# Editing an antibody Fv against a phosphopantetheine-binding protein

The target was a phosphopantetheine-binding protein from Streptosporangiaceae, possibly one domain of it: MGDGVREGVIALLRESLQIEPGDDGSQDLSERGITSFQSVVLLMALEERFGITVPDDVLMLENFLTVDRIVTLVESLRDAPGLESPRAHG

The starting Fv, numbered sequentially along each chain: VH: EVKLEESGGGLVQPGGSMKLSCVASGIRLRRYPASWVRQSPEKGLEWVAEIQPLILGDATHYAASVKGRFTISRDDSKSSVYLQMNNLRPEDTGIYYCTTFIVYRGLKDYWGQGTSLTVSS VL: DIVLTQSPASLAVSLGQRATISCRASESLSDDYGLSPNWFQQRPGQPPKLLIYATSKLASGVPARFSGSGSGTDFSLNIHPMEEDDTAMYFCQQISDVPITFGGGTKLEIK

Computed backbone of the complex, before any changes:
């Protein structure tokens, strides 16, 4: 369960997006100039790596602004499988 | 199967307005960017506007030539993307495409067939 | 704005031979982490279709006879072997900086 979600997120940012997140997990990633292409890659990579589906009701900027926020989102979706993992989207 | 279909083009006089629509099927519009790209014989392909996916806060961006006159928007409940075009000029004439892309076993783009806009007196 | 200059404007190639289309950027694209250029094919009466992204990566469903290469400001699209269905316009595109820009296009046809 605590299988290095933070390390996994950081690895995704480096390997898939060529973004070095730095040591401060609270720094706003949008200031790094993330493109629409990179955002699509990020979302798909998160879902694939962690075996999650991000529901539409949490698919919002606030949950993806920082490494800390992304980690929190991933952990919450892994901790509540099946009940809050909707097929639905909008 | 992802499909995009534009509509709303036609003939309009300079200074007029037009609203283009793009209906998407087989795709969750919130998760992907949507763009308008236009094409003319004189200028070739020109990017016009983008609305970013929800993960980037639905931010919009415009080419300098249309900023202040054009507005891109998305209505997820109707699975549609729009381009409101005001104060039209002859140089806005062209074929307007709605386009997006997804990452599924590599990158794949989708384009509509285009809708024609003519701005002429 | 980053200007993309394609050459040649028109090219005729015999079936089975190699076609090469160049794209030169007014600024280096190397700082974009290899995210561009992209290459599009547009057959008559059809919308553009992505062939190559991130300089050299094949888009989904694109045959391996298409390839892309280059770095810095100089990039090329190669088609080998040339087939009848490859008669089309070809465009390069950069997504490294806003505004997104396209090259002027290259018309490719069978000699």
């Amino acid at each position: 369960m605590g299988d290095g979600v933070r390390e996994g997120v950081i690895a995704l940012l480096r390997e898939s997006l060529q973004i070095e997140p730095g040591d401060d997990g609270s720094q706003d990633l949008s200031e790094r100039g993330i493109t629409s292409f990179q955002s699509v890659v990020l979302l798909m990579a998160l879902e694939e790596r962690f075996g999650i589906t991000v529901p539409d009701d949490v698919l919002m900027l606030e949950n993806f602004l920082t490494v800390d926020r992304i980690v929190t989102l991933v952990e919450s979706l892994r901790d509540a499988p099946g009940l809050e993992s909707p097929r639905a989207h909008g | 199967e992802v499909k995009l279909e534009e509509s709303g083009g036609g003939l309009v006089q300079p200074g007029g307005s037009m609203k283009l629509s793009c209906v998407a099927s087989g795709i969750r519009l919130r998760r992907y960017p949507a763009s308008w790209v236009r094409q003319s014989p004189e200028k070739g392909l020109e990017w016009v506007a983008e609305i970013q996916p929800l993960i980037l806060g639905d931010a919009t961006h415009y080419a300098a030539s249309v900023k202040g006159r054009f507005t891109i928007s998305r209505d997820d409940s109707k699975s549609s993307v729009y381009l409101q075009m005001n104060n039209l000029r002859p140089e806005d004439t062209g074929i307007y495409y709605c386009t997006t892309f997804i990452v599924y076993r590599g990158l794949k783009d989708y384009w509509g067939q285009g809708t024609s806009l003519t701005v002429s007196s | 704005d980053i200007v993309l200059t394609q050459s040649p404007a028109s090219l005729a190639v015999s079936l089975g031979q190699r076609a090469t289309i160049s794209c030169r950027a007014s600024e280096s694209l190397s700082d974009d982490y290899g995210l561009s250029p992209n290459w599009f094919q547009q057959r008559p009466g059809q919308p553009p279709k992505l062939l190559i992204y991130a300089t050299s990566k094949l888009a989904s469903g694109v045959p391996a006879r298409f390839s892309g290469s280059g770095s810095g400001t100089d990039f090329s699209l190669n088609i080998h072997p040339m087939e009848e269905d490859d008669t089309a316009m070809y465009f390069c595109q950069q997504i490294s900086d806003v505004p997104i820009t396209f090259g002027g296009g290259t018309k490719l046809e069978i000699k």

Every structure and binding outcome here was computed, and nothing was measured.

## Mutant 1

Heavy p.Arg31Tyr, p.Glu50Tyr and p.Leu54Gly, with light p.Ile95Met, made the modelled interaction much weaker than the starting design's. Heavy Arg31 had formed salt bridges with target Glu47 and Asp56, heavy Glu50 had hydrogen-bonded to target Ser36, and heavy Leu54 had rested against target Leu59. Losing charge and hydrophobic surface together may have hurt, but the mutant could not be placed reliably.

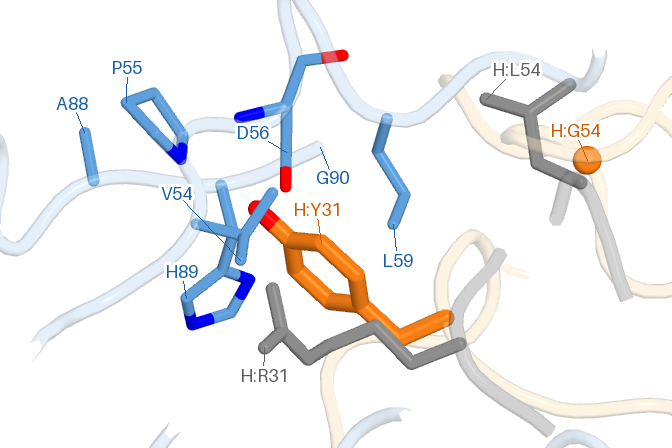
Heavy p.Arg31Tyr and p.Leu54Gly on the earlier pose near target Asp56 and Leu59, with old side chains gray, new ones orange and target residues blue. Only one of the repeated predictions is pictured each time, with dashes for its possible hydrogen bonds; the text goes by what most predictions agree on, which may be fewer bonds.

## Mutant 2

With heavy p.Ile55Asn and p.Gly57Ile and light p.Tyr33Arg, the modelled interaction weakened. Heavy Ile55 had lain against target Phe64, and light Tyr33 against target Gln18. Polar asparagine probably suited the aromatic ring less well, though the new pose was uncertain.

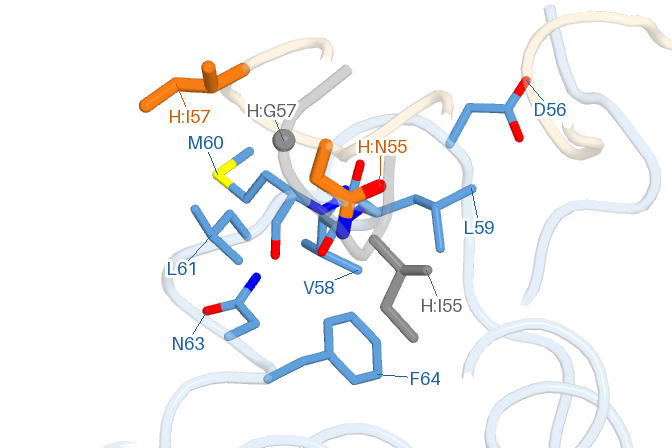
Heavy p.Ile55Asn and p.Gly57Ile on the earlier pose near target Leu61 and Phe64.

## Mutant 3

Heavy p.Gln52Arg strengthened the modelled interaction, and this mutant became the current lead. In CDR-H2, glutamine had only grazed target Ser36, whereas the longer arginine hydrogen-bonded to the backbone of target Ile34, a plausible source of the gain. Heavy Ile55 also picked up target Leu59 and heavy Val103 picked up target Phe37, while heavy Pro33 left target Val40.

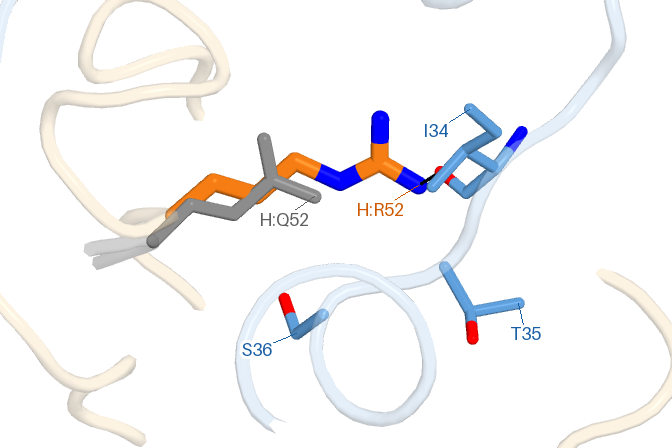
Heavy p.Gln52Arg beside target Ile34, Thr35 and Ser36.

## Mutant 4

Heavy p.Arg30Lys, p.Arg52Tyr and p.Leu56Tyr, plus light p.Tyr33Leu, left the modelled interaction far weaker than the current lead's. The edits replaced the arginine bonded to target Ile34 and the leucine lying on target Ser39. Rigid rings may have fitted poorly there, but no dependable pose emerged.

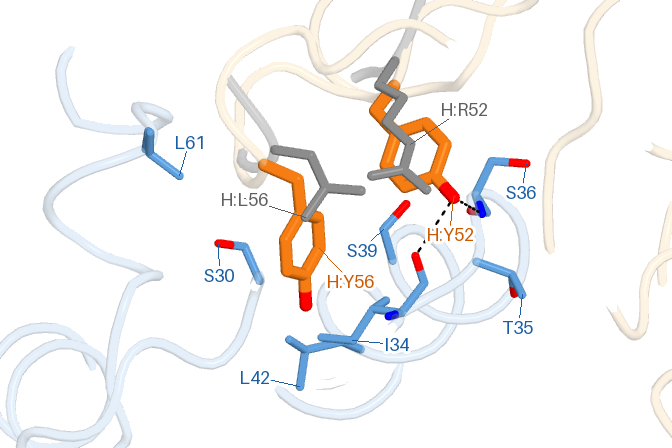
Heavy p.Leu56Tyr and p.Arg52Tyr near target Ile34 and Ser39.

## Mutant 5

Combining heavy p.Arg28Lys, p.Tyr32Asn and p.Glu50Tyr with light p.Tyr53Trp sharply weakened the modelled interaction. Heavy Arg28 had paired with target Asp56, while heavy Tyr32 and light Tyr53 had covered target Val40 and Phe37, respectively. Asparagine offered less hydrophobic cover, although the unsettled pose left the cause open.

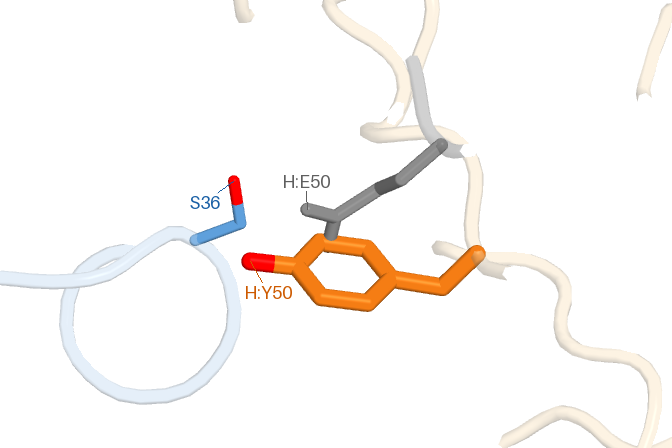
Heavy p.Glu50Tyr near target Ser36.

## Mutant 6

After heavy p.Arg31Gln, p.Pro53Gly and p.Gly57Ile, the modelled interaction was much weaker. Neutral glutamine could not reproduce the salt bridges from heavy Arg31 to target Glu47 and Asp56, and glycine may have loosened CDR-H2 where proline had met target Ser36. No trustworthy pose was available to check either idea.

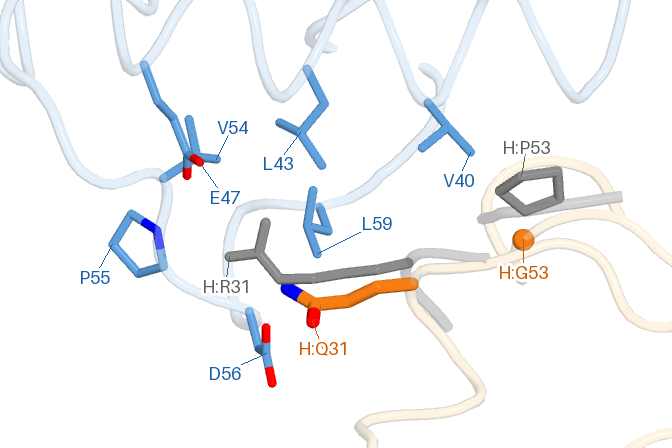
Heavy p.Arg31Gln and p.Pro53Gly on the earlier pose near target Val40, Glu47 and Asp56.

## Mutant 7

Heavy p.Ile55Leu and p.Gly57Asn, with light p.Asp32Tyr and p.Ser96Asn, gave a stronger modelled interaction, and all were carried forward. Heavy Leu55 kept target Phe64 and formed a backbone-to-backbone hydrogen bond with target Leu61, though packing on target Ser39 and Leu59 lapsed. Heavy Asn57 just brushed target Leu61, and neither light-chain position made lasting contact. Heavy Arg30 and Leu54 gained interactions with target Asp56. CDR-H2 may have seated better, but no edit could be credited alone.

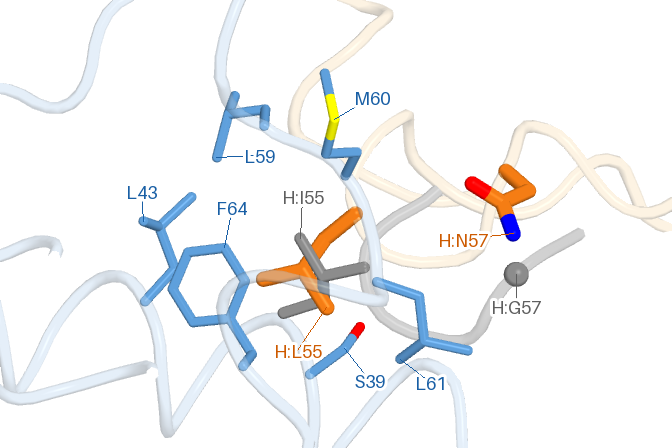
Heavy p.Ile55Leu and p.Gly57Asn near target Leu59, Leu61 and Phe64.

## Mutant 8

The modelled interaction became far weaker with heavy p.Arg52Trp and light p.Tyr33Leu and p.Ile95Phe. Tryptophan packed against target Thr35 and Ser36, which arginine had only skimmed in the current lead. However, light position 33 lost target Ile19 and Arg32, and light Tyr53 lost target Phe37. Those losses may have outweighed the added packing.

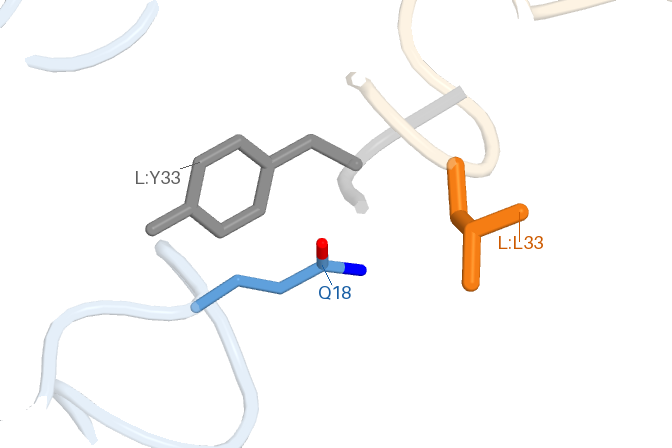
Light p.Tyr33Leu near target Gln18, with the old binder laid onto the new pose.

## Mutant 9

Heavy p.Arg30Ser, p.Ala34Ile and p.Arg105Asp made the modelled interaction stronger, and this mutant took over as the current lead. In CDR-H1, Ser30 replaced a salt bridge to target Asp56 with a hydrogen bond. Heavy Ile34 made no steady contact, and heavy Asp105 grazed target Met44.

The pose shifted: heavy Arg28 bonded to the backbone of target Val54, and heavy Arg31 gained target Leu43 but released Asp56 and Leu59. Heavy Pro53 met target Ser36 as heavy Glu50 let go of it. The benefit may have come from this overall reseating.

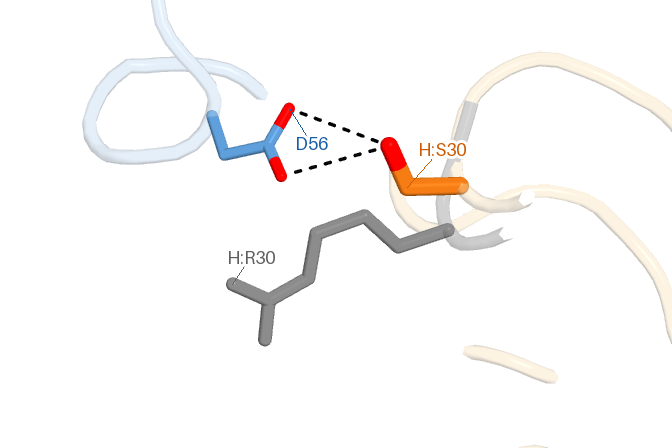
Heavy p.Arg30Ser beside target Asp56.

## Mutant 10

Heavy p.Leu55Arg alone greatly weakened the modelled interaction. Leucine had nestled among target Ser39, Leu59, Met60 and Phe64. This mostly hydrophobic patch probably could not accommodate a long, charged side chain, and the mutant found no convincing pose.

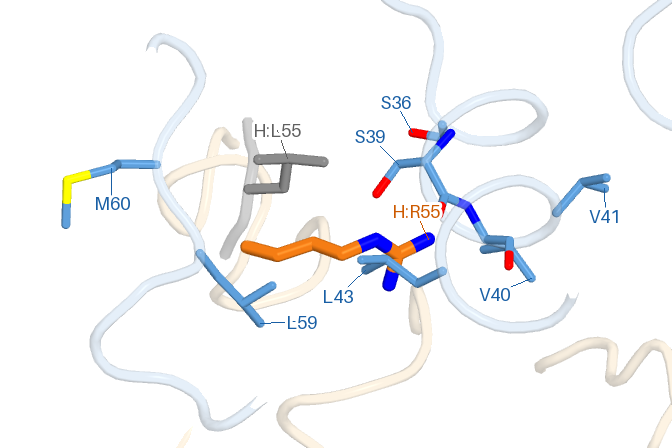
Heavy p.Leu55Arg on the earlier pose near target Ser39, Leu59 and Met60.

## Mutant 11

A weaker modelled interaction followed heavy p.Pro53Asn with light p.Ser30Lys and p.Gly34Leu. Heavy position 53 traded packing on target Ser36 for a hydrogen bond to Ser39, while the light-chain positions stayed out of steady contact. As the pose moved, heavy Arg31, Leu55 and Leu56 lost target Leu43, Met60 and Thr35, respectively. New hydrogen bonds apparently did not compensate.

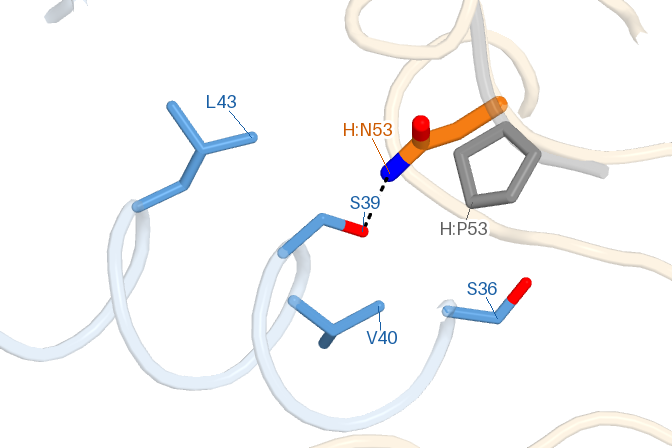
Heavy p.Pro53Asn near target Ser36 and Ser39.

## Mutant 12

With only heavy p.Pro33Gln, the modelled interaction grew much weaker. The CDR-H1 proline had sat against target Ser36. Longer, more flexible glutamine may have crowded that helix or relaxed the loop, but its placement was unresolved.

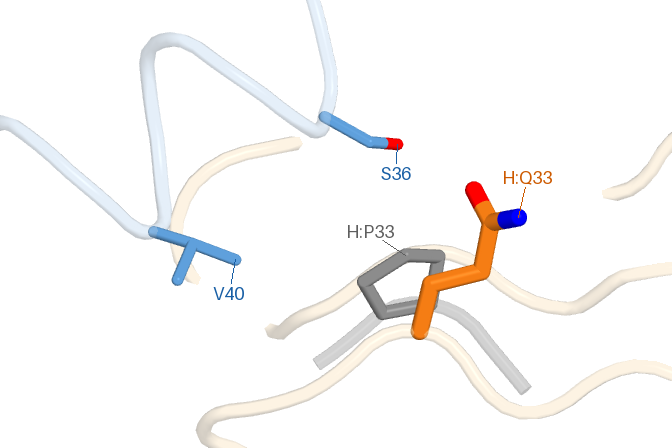
Heavy p.Pro33Gln on the earlier pose near target Ser36 and Val40.

## Mutant 13

Heavy p.Arg31Tyr, p.Pro53Ser and p.Leu54Asp, alongside light p.Tyr33Gln, produced a far weaker modelled interaction. Aspartate put a negative charge where leucine had touched target Asp56 and Leu59, inviting repulsion. Light Tyr33 had packed against target Leu17, Phe37 and Gln38 while also hydrogen-bonding, a dual role glutamine might struggle to fill. Without a reliable pose, these remained inferences.

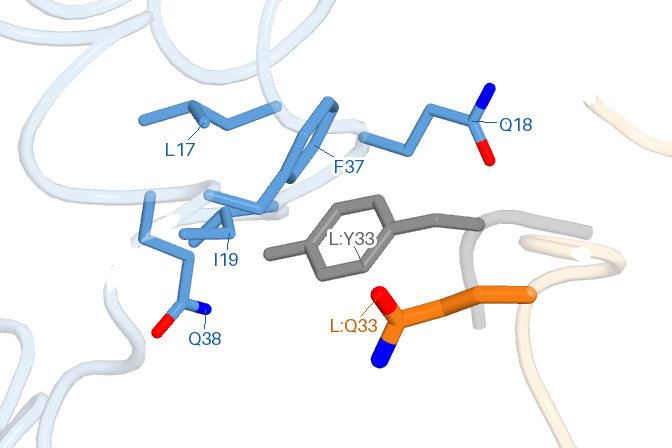
Light p.Tyr33Gln on the earlier pose near target Leu17, Phe37 and Gln38.

## Mutant 14

Heavy p.Arg31Tyr and p.Pro53Leu, with light p.Leu35Phe, weakened the modelled interaction considerably. Each new side chain touched more of the target, yet heavy Tyr31 exchanged the salt bridge to target Glu47 for a hydrogen bond. The shifted pose also pulled heavy Leu56 off target Ile34, Thr35 and Ser36. Extra bulk seemed a poor trade for the earlier fit.

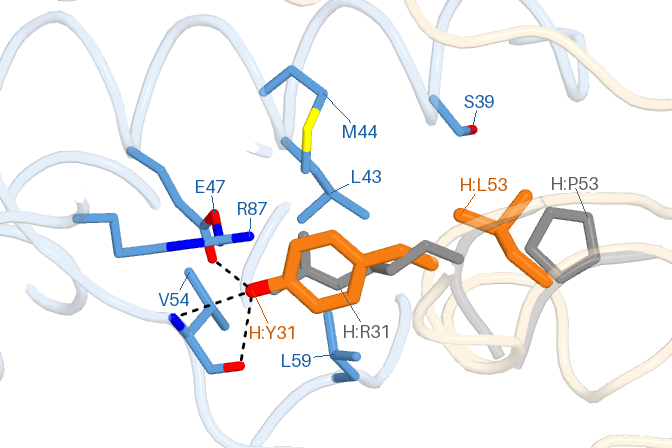
Heavy p.Arg31Tyr and p.Pro53Leu near target Ser39, Leu43 and Glu47.

## Mutant 15

On its own, heavy p.Pro53Ile made the modelled interaction far weaker. Isoleucine met target Ser39 instead of Ser36, and the pose moved. Heavy Leu55 lost target Leu59, and heavy Leu56 lost target Thr35 and Ser36. Small, polar and hydrophobic replacements had all appeared in weaker mutants, suggesting that proline's ring held CDR-H2 in shape.

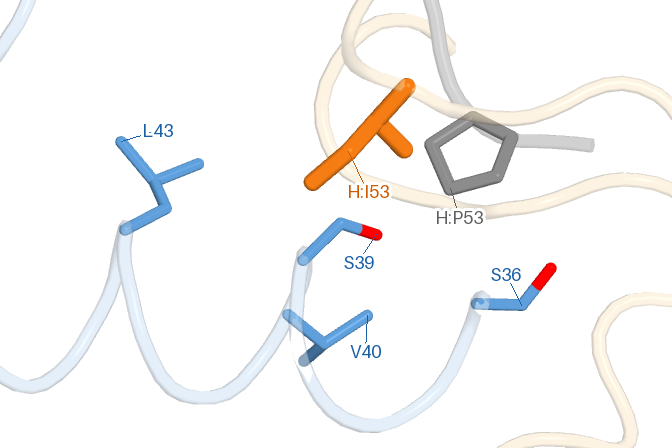
Heavy p.Pro53Ile near target Ser36 and Ser39.

## Mutant 16

Under heavy p.Glu50Ser, p.Arg52Ile and p.Leu54Asn, the modelled interaction was much weaker. Isoleucine's side chain could not hydrogen-bond to the backbone of target Ile34 as arginine had, and asparagine offered target Leu59 less hydrophobic surface. Either could have mattered, but the pose was indeterminate.

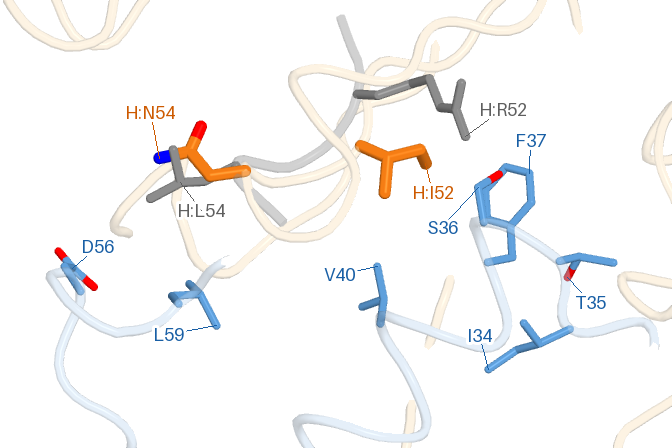
Heavy p.Arg52Ile and p.Leu54Asn near target Ile34, Asp56 and Leu59.

## The overall best design

Mutant 9, which included the edits of mutants 3 and 7, had a much stronger modelled interaction than the starting design, with moderate confidence in its interface.

Its sequence: VH: EVKLEESGGGLVQPGGSMKLSCVASGIRLSRYPISWVRQSPEKGLEWVAEIRPLLLNDATHYAASVKGRFTISRDDSKSSVYLQMNNLRPEDTGIYYCTTFIVYDGLKDYWGQGTSLTVSS VL: DIVLTQSPASLAVSLGQRATISCRASESLSDYYGLSPNWFQQRPGQPPKLLIYATSKLASGVPARFSGSGSGTDFSLNIHPMEEDDTAMYFCQQINDVPITFGGGTKLEIK

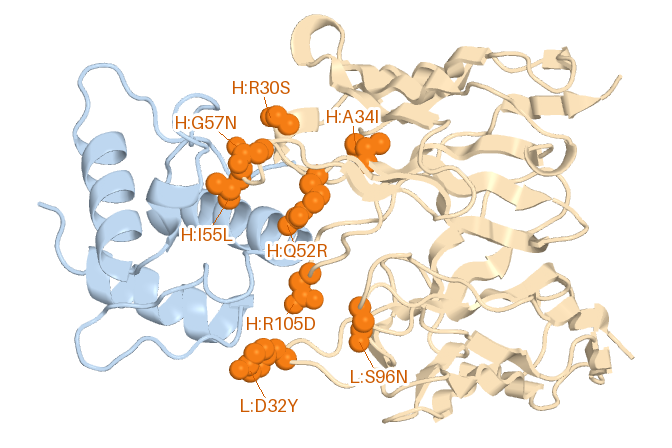
The final complex, with the target pale blue, the binder pale orange and side chains differing from the start as orange spheres.

## What the predictions favored

The predictions favored hydrophobic cover on two patches. Heavy Leu54 and Leu55 together covered target Leu59, Met60 and Phe64. Heavy Tyr32, Ile102, Tyr104 and Leu107, with light Tyr33 and Leu35, covered the helix bearing target Phe37, Val40, Val41 and Met44.

Around these patches, they favored positive charges and hydrogen-bond donors: heavy Arg31 for target Glu47, heavy Arg28 and Ser30 for target Asp56, and heavy Arg52 for the backbone of target Ile34. Near target Ser36, they preferred compact prolines at heavy 33 and 53, with heavy Leu56 alongside.

The clearest things to avoid, each shown by a single edit, were arginine at heavy 55, glutamine at heavy 33 and isoleucine at heavy 53. Replacing heavy Arg31, Arg52 or Leu54, or light Tyr33, also accompanied weaker modelled interactions, but always alongside other edits.